Scientist: A tyrosine sits among charged side chains on the sheet of our target, the acyl-coenzyme A thioesterase PaaI from Lentisphaeria. Facing it is a 90-residue minibinder.

The target sequence is: MNDLNELKELLNRDDRFCRANRIRLEILETAYAEAVMDITEDTMNGLGIAQGGSIFTLSDLAFAGAASSYGQRVVGLNSSISFIRPGTGRQLRAKAVQVSHGRRTCVYRVEVSNDDGKTVAHGTFTGFITEERF

The starting binder is: RSLAARALAVFGFEPVEKALSYGTLRIRAEDRDGNVIRAHVVPWSDGSTTVVFRLDAASGDERVVVLNAEGLSDEELFEAMRDSVREVLS

Colleague: That is the target's Tyr32. All the structures and binding outcomes here come from computation, and none from measurement. Each design is made from, and compared with, the best so far, which we call the parent.

Scientist: The first changes the binder's leucine 3 to proline in helix 1 and arginine 28 to lysine on strand 2. Neither original residue steadily touches the target. Relative to the parent, is it tighter or looser?

Colleague: Neither; predicted affinity is about the same. The replacements also make no steady contact, which probably explains it. The starting binder remains the parent.

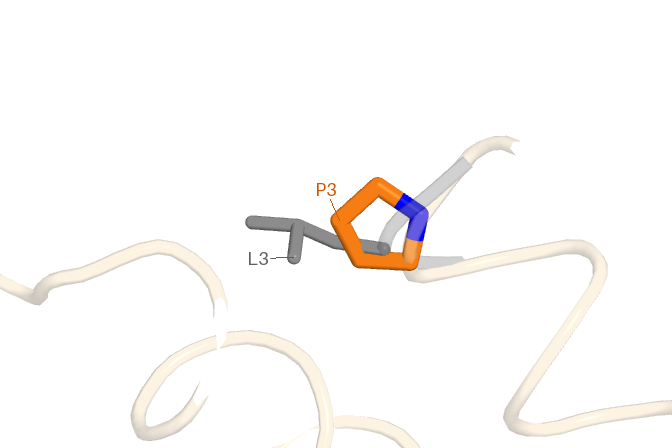
Leucine 3 to proline, with the old side chain gray and the new one orange; target residues, blue in close-ups, are too distant to appear. The close-ups each come from a single predicted structure, whose polar contacts are dashed; the text counts only contacts that most of the models share.

Scientist: On strand 4, threonine 50 rests against the target's Val97, while asparagine 68 on strand 5 grazes its Gln98 and Val99. Where does threonine 50 to arginine, with asparagine 68 to isoleucine, stand?

Colleague: Far behind the parent in the predictions. Arg50 still meets Val97 but lies near the target's Arg109, which loses its salt bridge to the binder's Asp46. Ile68 makes no steady contact. Charge repulsion is plausible, though either substitution could contribute.

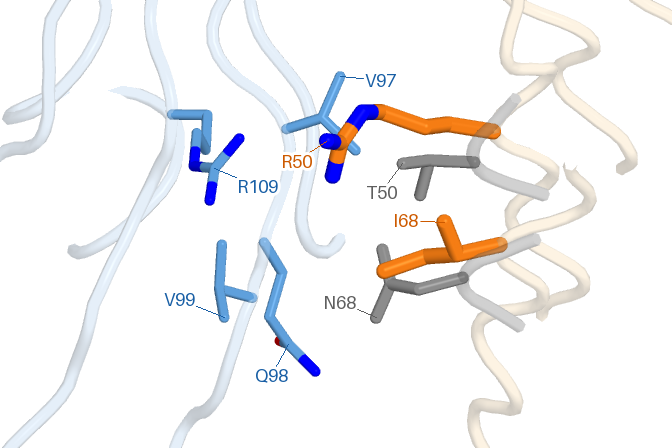
Threonine 50 to arginine and asparagine 68 to isoleucine, with target Val97, Gln98, Val99 and Arg109.

Scientist: Valine 64, on strand 5, only brushes the target's Thr30 and Tyr70. Is valine 64 to tryptophan bad news?

Colleague: Yes, predicted binding suffers badly. The tryptophan finds no steady partner, and the binder's Val66 loses contact with the target's Gln98. Such a large ring may disturb the fit nearby.

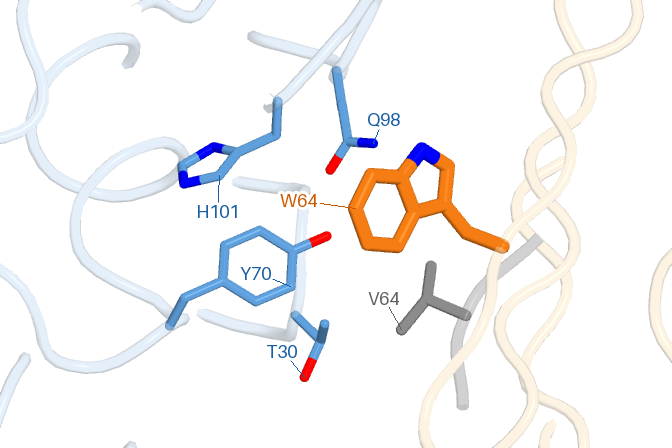
Valine 64 to tryptophan, with target Thr30, Tyr70, Gln98 and His101.

Scientist: Valine 52, on strand 4, lightly touches the target's Thr30, Ala31 and Val97. Tighter or looser after valine 52 to glutamate?

Colleague: Much looser, by prediction. No reliable bound arrangement emerges, so contacts cannot explain it. One possibility is that a charge is costly to bury beside alanine and valine.

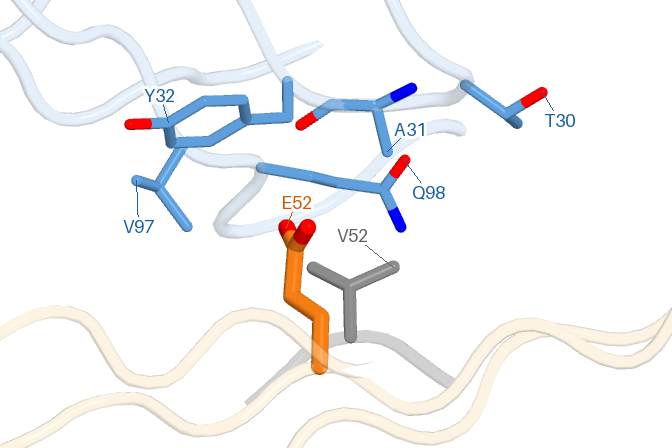
Valine 52 to glutamate, with target Thr30, Ala31, Tyr32 and Val97.

Scientist: Serine 45, in a binder loop, hydrogen-bonds to the target's Glu111 through both backbone and side chain, and touches its Thr119. With serine 45 to lysine, would binding suffer?

Colleague: Yes, modelled binding falls sharply. Lysine keeps the backbone bond and lies against the target's Ile84 and Thr119, but loses the side-chain bond and approaches its Arg85. Trading a hydrogen bond for repulsion is the likely cost.

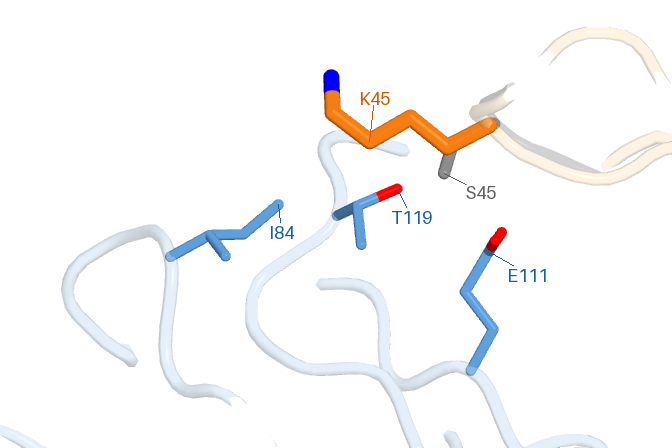
Serine 45 to lysine, with target Ile84, Glu111 and Thr119.

Scientist: On strand 3, proline 43 makes a backbone hydrogen bond to the target's Lys95, and tryptophan 44 covers its Lys95, Val97, Arg109 and Glu111. Does proline 43 to glutamate, with tryptophan 44 to glutamine, give a tighter or looser binder?

Colleague: A far looser one is predicted. Glu43 loses the backbone bond and only skims Glu111, while Gln44 keeps just Arg109. Losing the ring may matter, but the two effects cannot be separated.

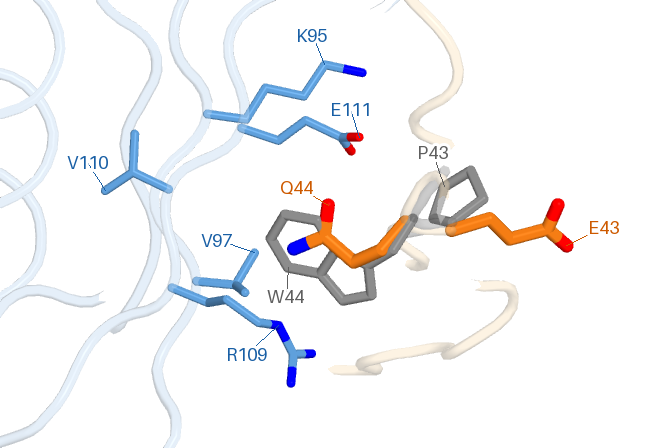
Proline 43 to glutamate and tryptophan 44 to glutamine, with target Lys95, Val97, Arg109 and Glu111.

Scientist: On that same patch, where does tryptophan 44 to arginine alone stand?

Colleague: Far behind the parent in computed binding, with no trustworthy placement on the target. A positive charge may be unwelcome between the target's Lys95 and Arg109, though no contacts confirm that.

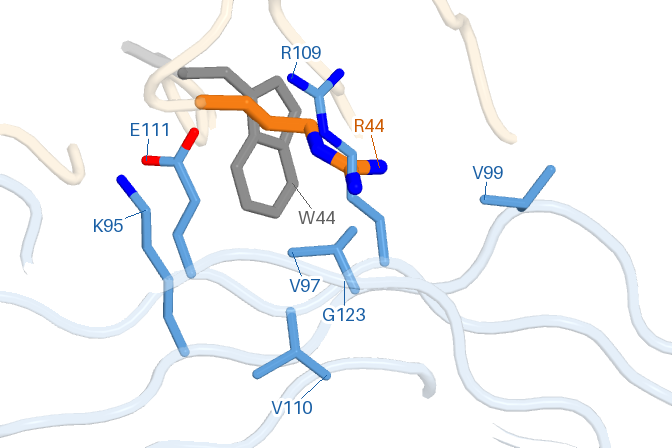
Tryptophan 44 to arginine, laid onto the parent's pose, with target Lys95, Val97, Arg109 and Glu111.

Scientist: Arginine 54, on strand 4, touches and hydrogen-bonds to Thr30 in a target loop. Is arginine 54 to lysine bad news?

Colleague: No, good news: predicted binding rises, and this becomes the parent. Lysine keeps both interactions. Elsewhere, the binder's Ser21 bonds to the target's Glu34, and the binder's Arg26 meets the target's Ile27. The slimmer side chain may let the surfaces settle, but the local contacts don't explain the gain.

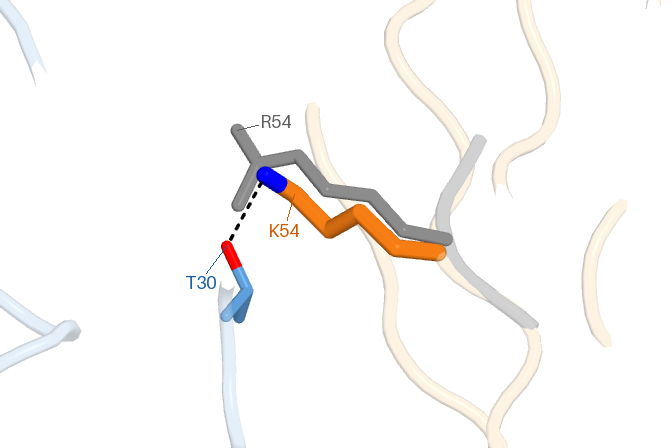
Arginine 54 to lysine, with target Thr30.

Scientist: Valine 66, on strand 5, leans on the target's Gln98. Tighter or looser after valine 66 to threonine?

Colleague: Looser, in the model. Threonine hardly reaches Gln98. It has nearly valine's shape, with a hydroxyl replacing a methyl, so this spot seems to prefer nonpolar packing.

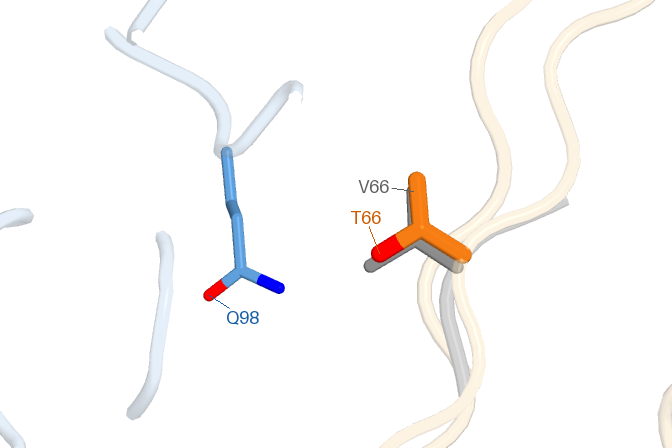
Valine 66 to threonine, with target Gln98.

Scientist: Serine 48, on strand 4, hydrogen-bonds to the target's Arg109. Would binding suffer with serine 48 to methionine?

Colleague: Yes, it is expected to suffer. Methionine only grazes Arg109, and several contacts shift elsewhere. The small hydroxyl is probably a better partner for arginine than a long, greasy side chain.

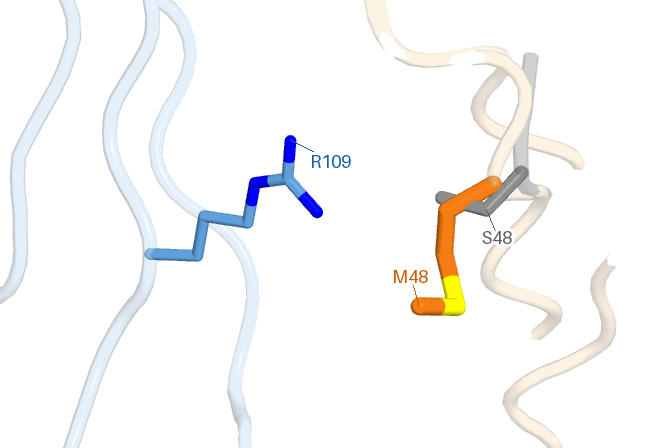
Serine 48 to methionine, with target Arg109.

Scientist: Tyrosine 22, in a binder loop, lies against the target's Arg93, and asparagine 68 has no steady contact in this parent. Where does tyrosine 22 to histidine, with asparagine 68 to glutamine, stand?

Colleague: Ahead of the parent in predicted binding, so both carry forward. His22 keeps the packing and adds a hydrogen bond to Arg93, plus a backbone bond to the target's Lys95. The longer Gln68 bonds to the target's backbone at Val99. Either or both could supply the gain.

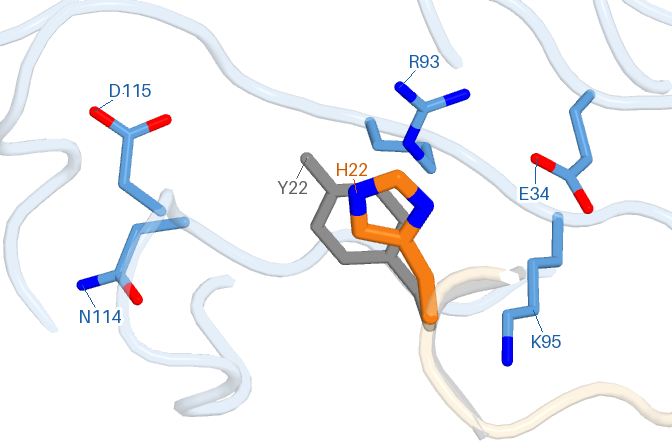
Tyrosine 22 to histidine, with target Glu34, Arg93 and Lys95.

Scientist: Arginine 26, on strand 2, touches the target's Ile27 and forms a salt bridge with its Glu29. Aspartate 46, in a loop, pairs with the target's Arg109. Is a design with arginine 26 to proline and aspartate 46 to valine tighter or looser?

Colleague: Much looser, as modelled. Both salt bridges vanish: Pro26 has no steady partner, and Val46 scarcely meets Arg109. Proline may distort the strand, and valine cannot balance a positive charge, but their shares are unknown.

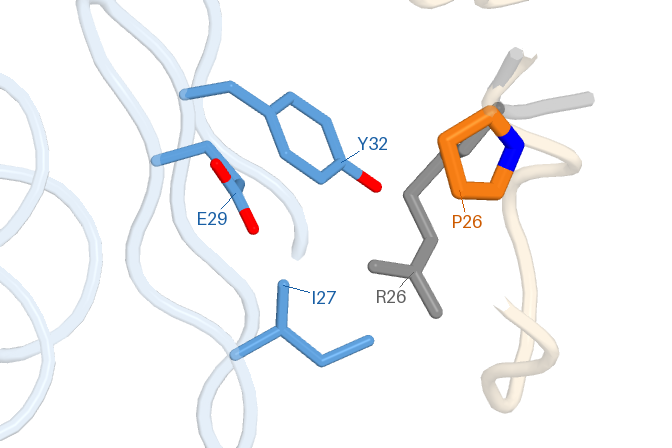
Arginine 26 to proline, with target Ile27, Glu29 and Tyr32.

Scientist: Starting from those same Ile27 and Glu29 contacts, where does arginine 26 to alanine alone stand?

Colleague: About level with the parent in the predictions, so it is not kept. Alanine loses both contacts, suggesting they are dispensable. That points to the proline itself, the change at 46, or both in the previous design.

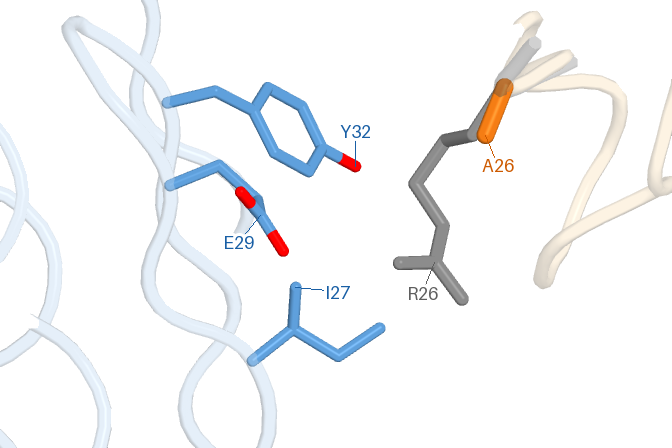
Arginine 26 to alanine, with target Ile27, Glu29 and Tyr32.

Scientist: Histidine 40, on strand 3, sits against the target's Glu29 and Tyr32. Is histidine 40 to valine bad news?

Colleague: No, computed binding improves, making this the parent. Valine touches the same pair. The binder's Val52 now meets the target's Ala31, although the binder's Val42 leaves the target's Val97. A compact, branched residue suits a strand and may fit better against the tyrosine ring.

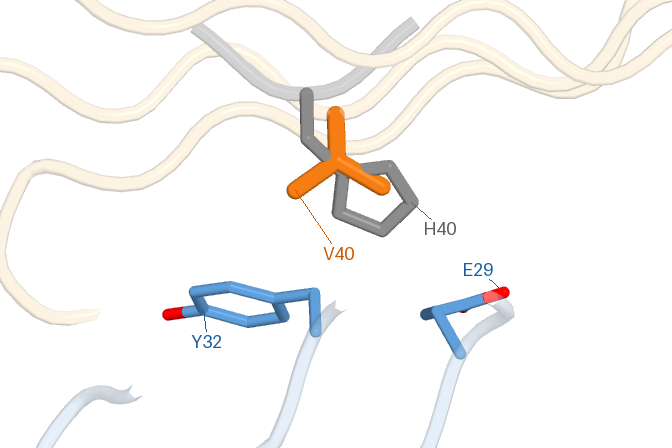
Histidine 40 to valine, with target Glu29 and Tyr32.

Scientist: Tryptophan 44 now covers the target's Val97, Arg109 and Glu111. Tighter or looser after tryptophan 44 to histidine?

Colleague: Neither, really, by prediction, and tryptophan stays. Histidine retains only the Arg109 contact. Given how the arginine and glutamine designs fare, a flat ring against Arg109 may matter more than broad coverage.

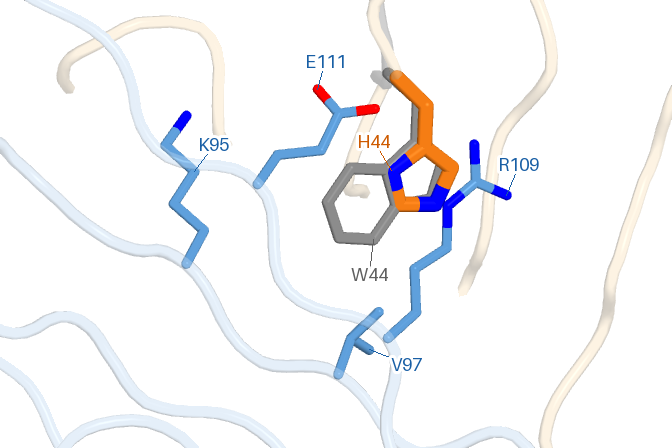
Tryptophan 44 to histidine, with target Lys95, Val97, Arg109 and Glu111.

Scientist: Valine 40 meets the target's Glu29 and Tyr32, and valine 66 its Gln98. With valine 40 to tryptophan and valine 66 to serine, would binding suffer?

Colleague: Yes, the predicted loss is large. Trp40 keeps both neighbours, but the binder's Arg26 loses Glu29, and its Val52 leaves the target's Ala31. Ser66 trades packing for a hydrogen bond to the Gln98 backbone. Crowding at 40 and polarity at 66 may both contribute.

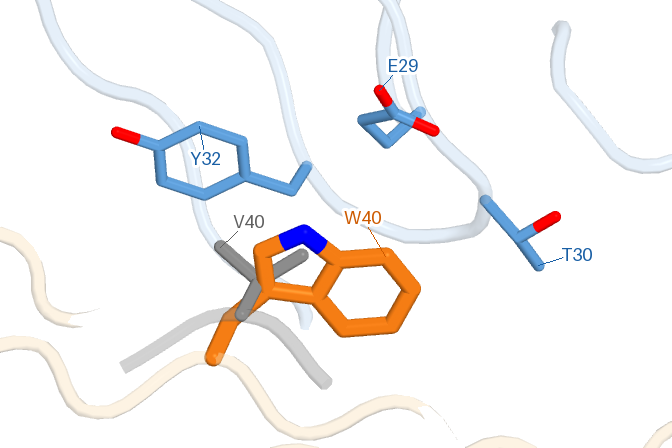
Valine 40 to tryptophan, with target Glu29, Thr30 and Tyr32.

Scientist: Threonine 24, on strand 2, rests on the target's Tyr32 and hydrogen-bonds to it and Lys95. Threonine 50 touches the target's Val97. Is threonine 24 to glutamine, with threonine 50 to leucine, tighter or looser than the parent?

Colleague: Far looser, in the model. Gln24 bonds to the target's Glu34 instead. Leu50 still touches Val97, but the binder's Ser48 loses its bond to the target's Arg109. Longer side chains may fit poorly here, though neither is tested alone.

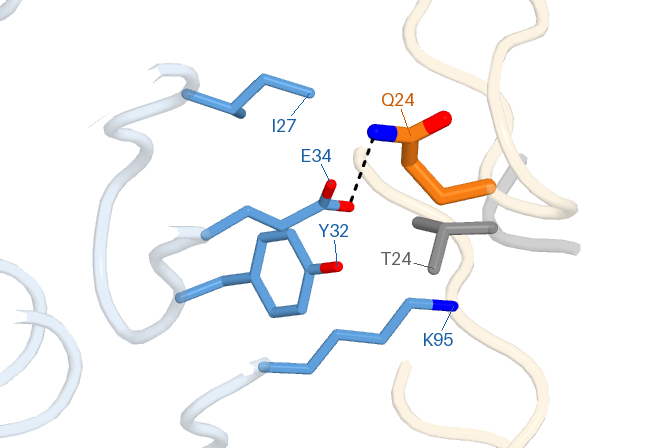
Threonine 24 to glutamine, with target Ile27, Tyr32, Glu34 and Lys95.

Scientist: Arginine 38, on strand 3, just skims the target's Glu29. Where does arginine 38 to methionine stand?

Colleague: Roughly level with the parent in expected binding, so it is not kept. Methionine settles against Glu29, but that contact apparently adds little.

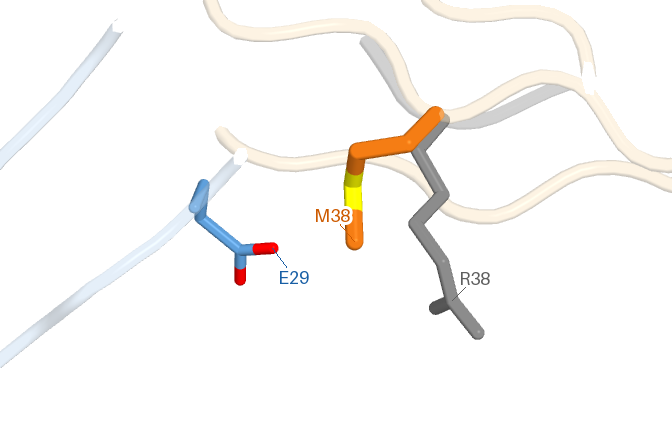
Arginine 38 to methionine, with target Glu29.

Scientist: Which design is best overall?

Colleague: The one combining arginine 54 to lysine, tyrosine 22 to histidine, asparagine 68 to glutamine and histidine 40 to valine. Its predicted binding is far better than the starting binder's, and its interface is confidently modelled, although Gln68 no longer shows a steady bond to the target's Val99.

Its sequence is: RSLAARALAVFGFEPVEKALSHGTLRIRAEDRDGNVIRAVVVPWSDGSTTVVFKLDAASGDERVVVLQAEGLSDEELFEAMRDSVREVLS

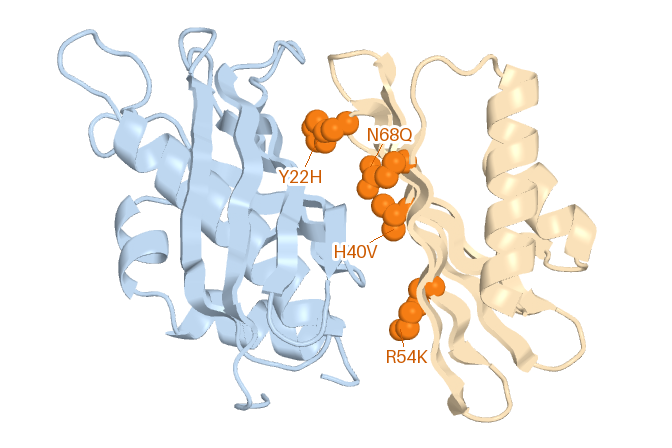
The whole final complex, target pale blue and binder pale orange, with side chains that differ from the start as orange spheres.

Scientist: What does this target want from a binder?

Colleague: The predictions favor compact side chains against its sheet. The binder's Thr24, Val40 and Val42 surround the target's Tyr32, while Thr50, Val52, Val64 and Val66 meet the target's Val97, Ala31, Tyr70 and Gln98, respectively.

Around the target's Arg109 and Glu111, they favor an aromatic ring at binder position 44, small hydroxyls at 45 and 48, and probably aspartate at 46. Lysine at 54 suits the target's Thr30. Histidine at 22 appears to suit its Arg93, though it shares the credit with glutamine at 68.

Binder positions 26 and 38 tolerate some change. The predictions argue against bulk at 64, negative charge at 52, polarity at 66 and positive charge at 44 or 45. With less certainty, since they come from paired substitutions, they also discourage proline at 26 and large side chains at 24, 40 and 50.